# Side-chain substitutions in a minibinder against an OmpA-like domain

The target was an OmpA-like domain-containing protein from Alphaproteobacteria, possibly a single domain of the full protein.

Target sequence: MYFGFDKYNLTPEAQSVIDQIVAETNNALSVVGHTDTSGSNAYNQALGQRRADAVSNALTAQGKELCSAMSKGETDLAVATGDGVREPLNRRAVVAGC

Starting binder, 74 residues: MKIIRRKTKDYSYRIIYDENNNILIVKVKLRDKNGLPYYQLFDDPESLEVLAKFATPEAIAEMALEVARKDLEQ

Here is the predicted structure of the unmutated complex.
Amino acid sequence: MYFGFDKYNLTPEAQSVIDQIVAETNNALSVVGHTDTSGSNAYNQALGQRRADAVSNALTAQGKELCSAMSKGETDLAVATGDGVREPLNRRAVVAGC
Amino acid sequence: MKIIRRKTKDYSYRIIYDENNNILIVKVKLRDKNGLPYYQLFDDPESLEVLAKFATPEAIAEMALEVARKDLEQ
């Protein structure tokens, strides 16, 4: 799921995707929050954790089991960029089976 | 409102446009290495602006799928 700059709220469309994940899986899940490289490492670690928490709370509210809900901050990019770069395609939370 | 969609055995996508041809939603579905469904949703204005730079629906979907696949390769 992708987020606006400095945001971690879930849209109605994101809630619909969470509902599909709950309906279509019967396994435990992991959630990893990510940011772009704009901002400090410490700030982005916390922002990534807020993204992971928003998604994980929505999953557990529907009874899903989680292996983990963690943040990698800016250290694991989907699109390679230098430091201090705003990249919307890096601002995400990843939900995967564990 | 216009909806472009494609479904194959390996992936599916849906791109929704407004009446002015602005992208409202890009949604992709893949399967991970265990065959479990993996979803990605692009509904943020900034991410949609980046995807809109790929001129065709097919190119937009390919970029969205490429980003989603990279997340699965972690």

The site comprised the target's N-terminal residues, the helix bearing V17 and E24, the region around P88 and L89, and the strand carrying V94 and V95. The binder faced it with its third and fourth strands, a loop and both helices.

All structures and changes in binding came from computer prediction, and nothing was measured at the bench. Each variant was built on and compared with the best design so far, called the template. Substituted positions always belong to the binder.

## 1. Y38→L + L41→F

Y38→L + L41→F seemed to help predicted binding greatly. Both positions lie on strand 4. Y38 had rested on target V94 and V95, whereas leucine reached V94 and A96. F41 kept target A14 and V17 and added M1, giving up E13 and a backbone hydrogen bond to Y2. Binder P37 also gained a backbone hydrogen bond to target G97.

The new side chains may have fitted these nonpolar surfaces better, though their contributions could not be separated. This variant became the template.

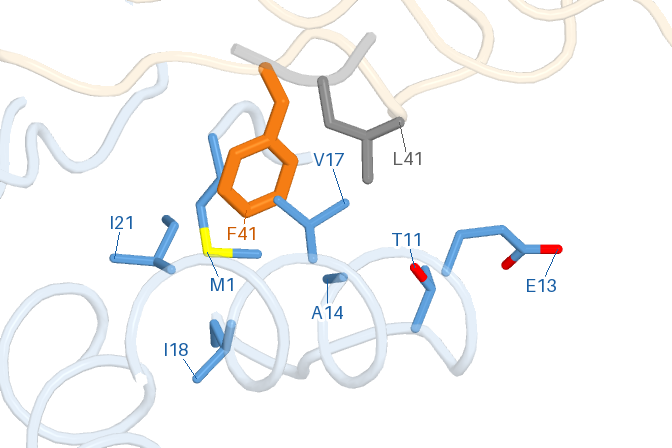
L41→F near target M1, A14 and V17, with the old side chain gray, the new one orange and target residues blue. Here and below, any dashes link polar atoms that lie close in one sampled model; a bond that most other predictions lack is treated as absent in the text.

## 2. N20→D + S47→A + E62→K + V67→I

The effect of N20→D + S47→A + E62→K + V67→I on predicted binding was positive. Loop position 20 and helix 2 position 62 had no persistent target contact before or after. On helix 1, A47 kept serine's contact with target Y2 and added P88. On helix 2, I67 settled against target L89, which valine had only grazed.

Better nonpolar packing was a plausible cause. All four substitutions were carried forward.

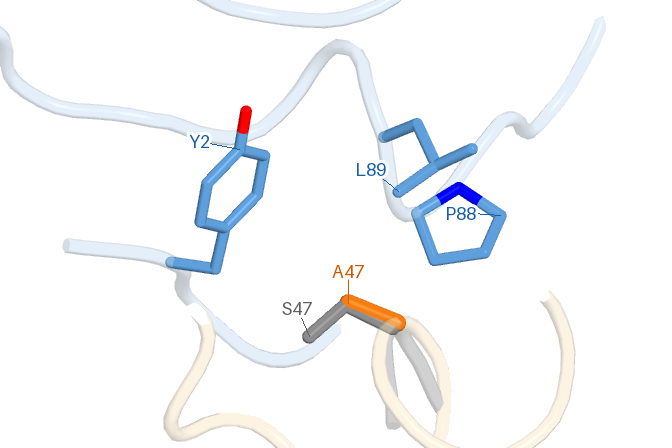
S47→A beside target Y2, P88 and L89.

## 3. L36→M + L38→P + F42→N + V50→I

Under L36→M + L38→P + F42→N + V50→I, predicted affinity fell sharply. No reliable binding arrangement emerged. In the template, L36 had covered target G97 and C98, L38 had covered V94 and A96, and F42 and V50 had shared L89. Proline lacks a backbone NH and may have disrupted strand 4, while asparagine removed an aromatic surface.

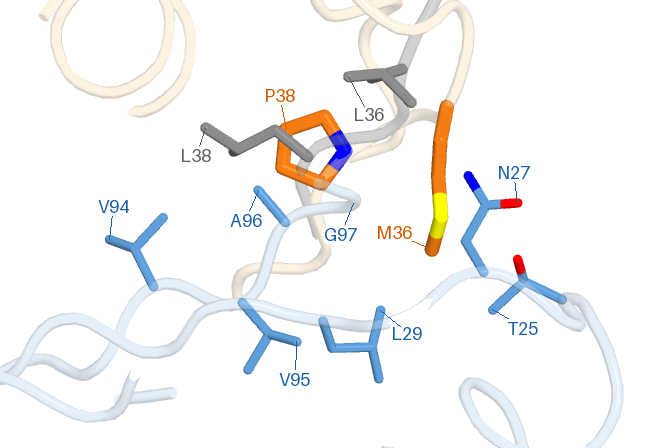
L36→M + L38→P with target N27 and V94 through G97.

## 4. I25→V + Q40→E + F42→M + A47→I

I25→V + Q40→E + F42→M + A47→I appeared to hurt predicted binding badly. Q40 had hydrogen-bonded to the target M1 backbone and leaned on Y2, but glutamate only brushed R92, A93 and V94. M42 lost phenylalanine's contacts with target Y2 and L89, and I47 exchanged Y2 for L89. On strand 3, V25 picked up target E13. The common thread was withdrawal from Y2, which may explain the decline.

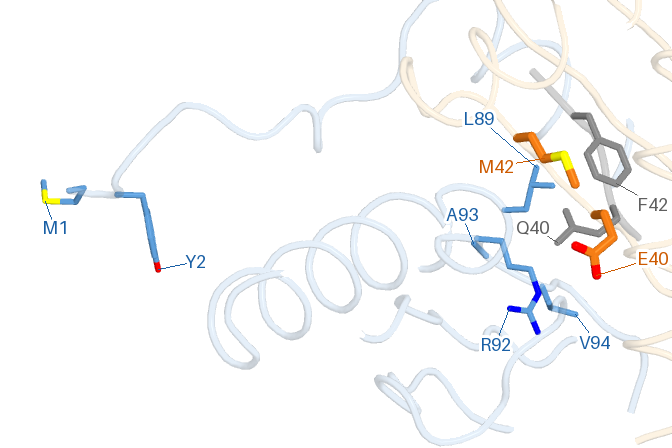
Q40→E + F42→M among target M1, Y2, L89 and R92.

## 5. K27→G + K29→R + E46→P + A47→G

For K27→G + K29→R + E46→P + A47→G, the predicted effect on binding was negative. On strand 3, G27 lost lysine's hydrogen bond to target Q20, while R29 preserved the salt bridge to E24. P46 gave up target P88 and the salt bridge to R91, and G47 scarcely reached P88. The binder shifted position. Adjacent proline and glycine may also have unsettled helix 1.

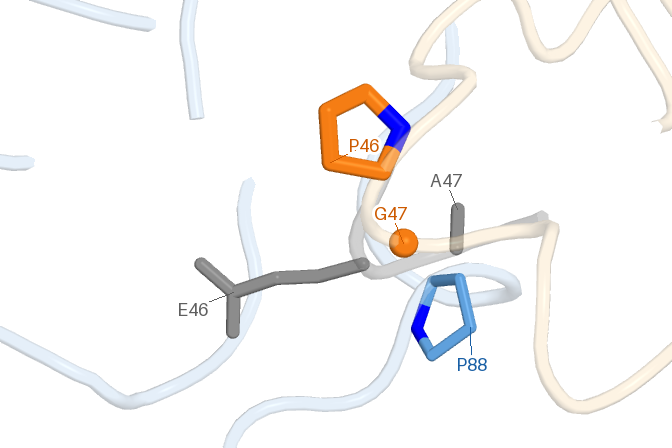
E46→P + A47→G near target P88, with the old binder overlaid on the new pose.

## 6. D71→M

With D71→M, modelled affinity moved downward. This helix 2 position still touched target V94, but neutral methionine could not keep aspartate's salt bridge to R92. The binder shifted, and its Q40 lost the hydrogen bond to target M1. As a lone substitution, this suggested that the charge pair helped hold the binder in place.

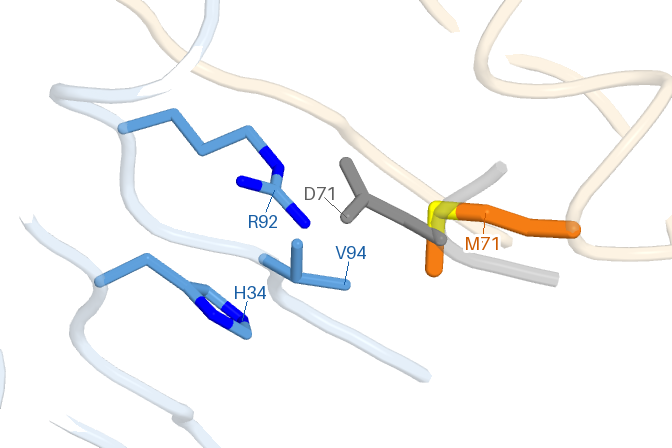
D71→M beside target H34, R92 and V94.

## 7. L51→F

L51→F seemed to weaken predicted binding. Neither side chain at this helix 1 position made lasting contact with the target, and the only gain elsewhere was binder F41 touching target I21. The contacts did not explain the result.

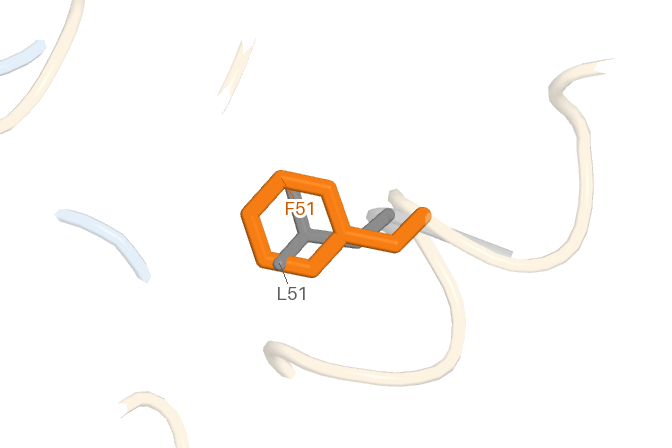
L51→F, with no target residue near enough to be drawn.

## 8. L36→Q + I67→V

The effect of L36→Q + I67→V on computed binding was strongly negative. Q36 kept target G97, lost C98 and formed a hydrogen bond to N27. V67, one carbon smaller than isoleucine, only skimmed target L89 and the nearby Y2, A78 and V79. Looser packing there could have outweighed the new bond, although this pair alone could not show that.

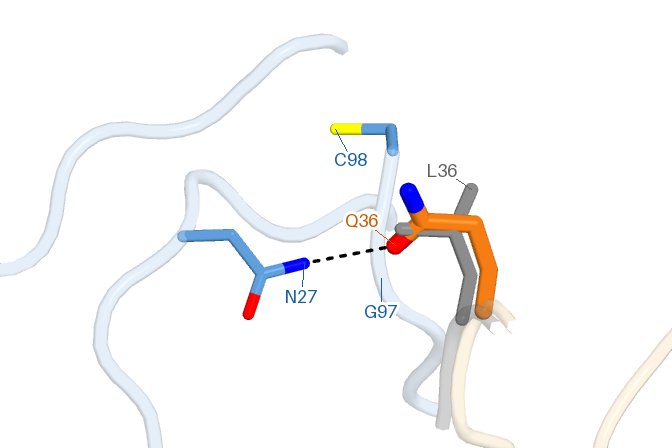
L36→Q near target N27, G97 and C98.

## 9. E46→W

Under E46→W, predicted affinity dropped steeply. Tryptophan lay against target Y2, R86 and R91, but lost glutamate's contact with P88 and its salt bridge to R91. The binder moved, and its Q40 and F42 both came away from target Y2. A large ring appeared to be a poor replacement for a charge pair here.

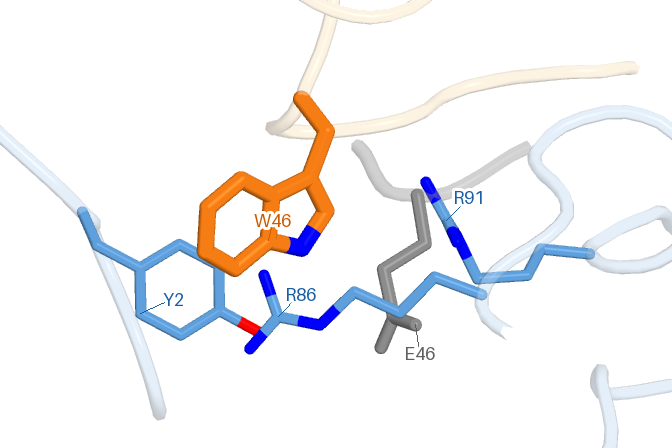
E46→W with target Y2, R86 and R91, the old binder superimposed on the new pose.

## 10. L38→I + D43→Y + A47→Q + I67→L

L38→I + D43→Y + A47→Q + I67→L looked very harmful to predicted binding. The complex could not be modelled with confidence. In the template, loop residue D43 had hydrogen-bonded to the target Y2 backbone, and A47 had sat against Y2 and P88. Larger residues may have crowded that area, while the altered branching at 38 and 67 may have fitted target V94 and L89 less well.

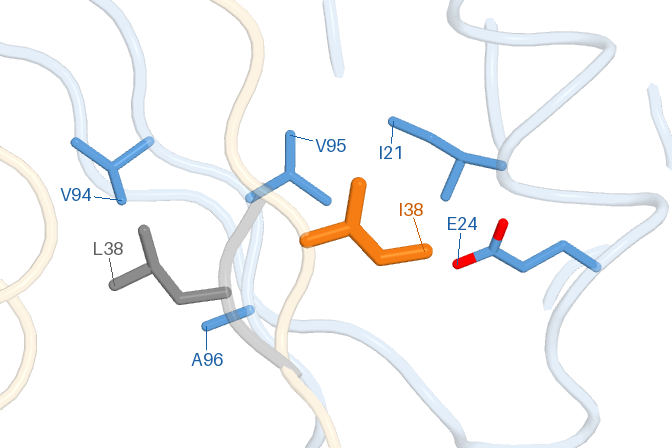
L38→I near target V94, V95 and A96, with the variant placed on the template's pose.

## 11. Q40→W + I67→M

Q40→W + I67→M had a large negative effect on predicted binding. W40 spread across target Y2, A78, R92 and V94 and hydrogen-bonded to Y2, but the bond to the M1 backbone disappeared. M67 still touched target L89. Binder K70 left target A78, and binder D71 came close to the like-charged target D76. The bulky ring may have displaced helix 2.

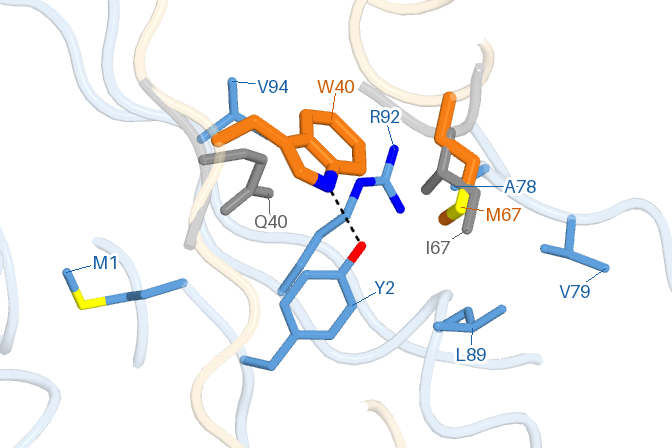
Q40→W + I67→M among target M1, Y2, A78, L89 and R92.

## 12. L24→I + L36→I + D44→Y + I67→A

With L24→I + L36→I + D44→Y + I67→A, expected affinity declined sharply. No dependable placement was found. L24 on strand 3 had been marginal to the interface, and L36 had lain on the target's C-terminus. Loop residue D44 had touched target Y2 and F3 and hydrogen-bonded to the G4 backbone. Replacing it was a possible cause, as was leaving only alanine to reach target L89.

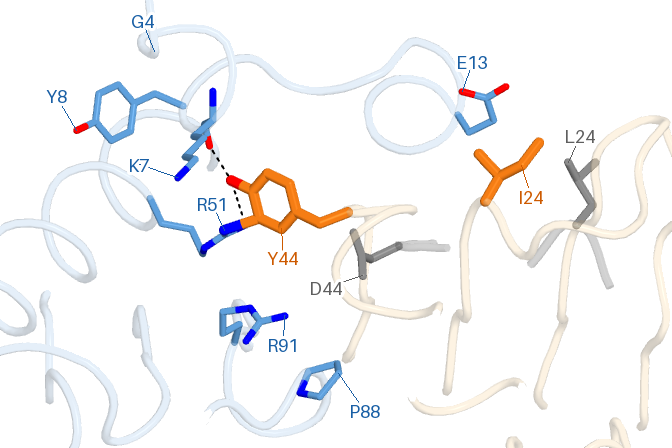
L24→I + D44→Y with target G4, E13, P88 and R91.

## 13. K29→H + F41→M + E46→L + Q74→W

K29→H + F41→M + E46→L + Q74→W seemed to damage predicted binding severely. H29 and L46 lost the salt bridges to target E24 and R91, respectively. M41 kept target V17, traded M1 and A14 for I21, and made a backbone hydrogen bond to A93. Terminal W74 found no stable partner. The binder shifted, with Q40 and F42 leaving target Y2, possibly because the charge pairs no longer steadied it.

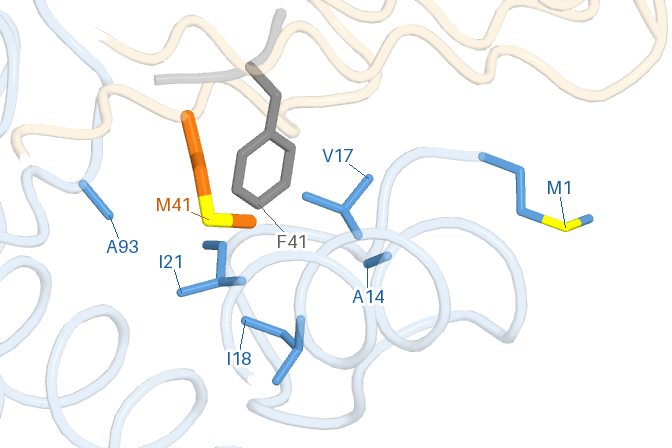
F41→M among target M1, A14, V17, I21 and A93.

## 14. Y39→H + F42→I + D44→N + K70→L

The predicted effect of Y39→H + F42→I + D44→N + K70→L on binding was heavily negative. The binder's position was left uncertain. Y39 on strand 4 had packed against target I21, E24 and V95, hydrogen-bonding to E24 and the V95 backbone. Smaller histidine may not have spanned that surface. The contacts of F42 and D44 with target Y2, and of K70 with A78, were also at stake.

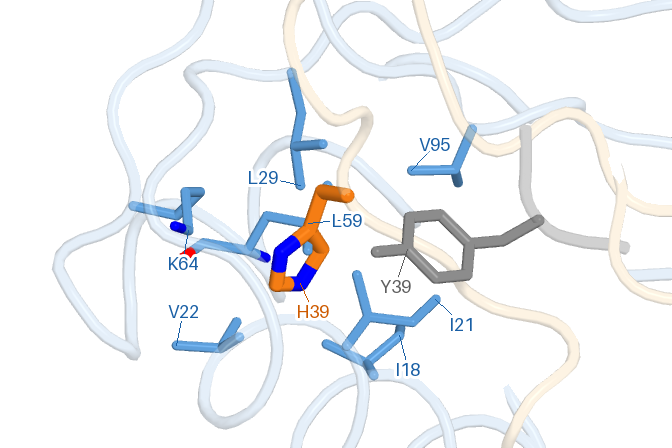
Y39→H near target I21 and V95, with the variant overlaid on the template's pose.

## 15. D43→V + E46→Q

Under D43→V + E46→Q, computed affinity moved far downward. V43 touched target M1 and Y2, and a backbone hydrogen bond to F3 replaced the bond to Y2. Q46 left target P88 and kept only a hydrogen bond to R91. Binder Q40 again lost target M1 and Y2. Like every other replacement of E46, this one removed the salt bridge, although V43 may have shared responsibility.

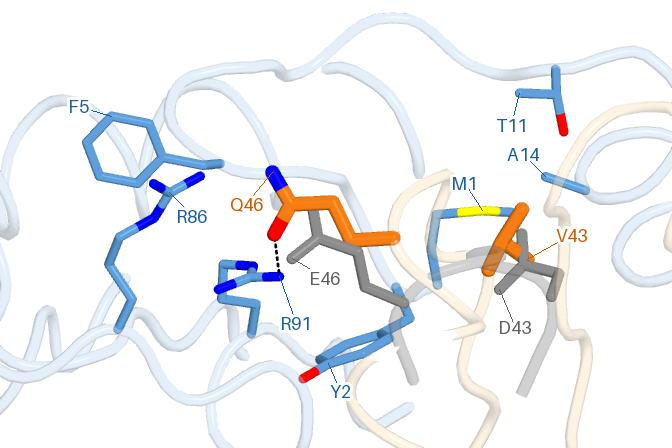
D43→V + E46→Q with target M1, Y2, F5 and R91.

## 16. L36→K

L36→K seemed to help predicted binding. Lysine kept target G97, released C98 and hydrogen-bonded to N27. Elsewhere, binder D43 gained target V17, and binder L51 reached target L89. A long side chain with a polar tip may suit this edge of the site.

Glutamine had made the same contacts at position 36 in variant 8, which cast suspicion on I67→V there without proving it responsible. L36→K was retained.

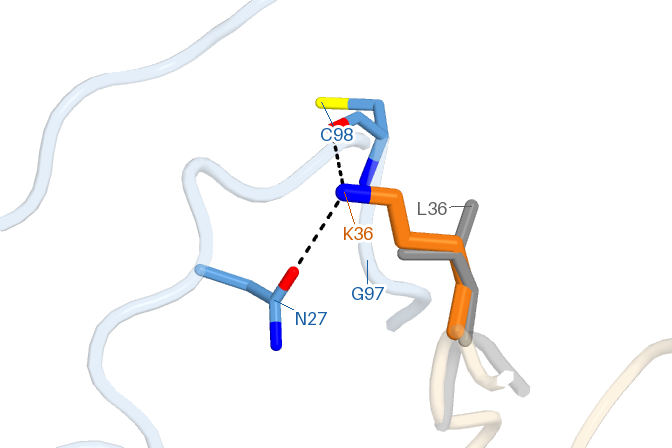
L36→K beside target N27, G97 and C98.

## The resulting design

Variant 16 was the best overall, with much stronger predicted binding than the starting binder and a confidently modelled interface. It carried N20→D + L36→K + Y38→L + L41→F + S47→A + E62→K + V67→I.

Final sequence: MKIIRRKTKDYSYRIIYDEDNNILIVKVKLRDKNGKPLYQFFDDPEALEVLAKFATPEAIAKMALEIARKDLEQ

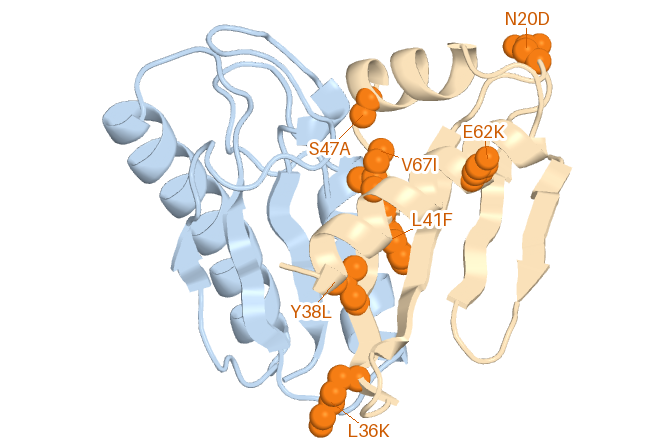
The whole final complex, with the target pale blue, the binder pale orange and side chains that differ from the start as orange spheres.

## What the predictions favored

The predictions favored a binder whose strand 4 paired with the target backbone at V95 and G97. Along that strand they preferred lysine at 36 for target N27, leucine at 38 for V94 and A96, tyrosine at 39 for I21, and phenylalanine at 41 for V17. Binder Q40, F42, D43, D44 and a small A47 surrounded target Y2, with hydrogen bonds from Q40, D43 and D44 to the target's N-terminal backbone. Nonpolar V50, L51 and I67 covered target L89. Many of these preferences rested on combined substitutions and remained tentative.

Single substitutions gave the clearest support for acidic residues at binder 46 and 71, opposite target R91 and R92, and for lysine over leucine at 36. The predictions argued against removing those acids, placing large rings at 40, 46 or 51, or pulling the binder away from target Y2. More tentatively, they disfavored proline or glycine in the contacting strands and helix, and shorter side chains at 67.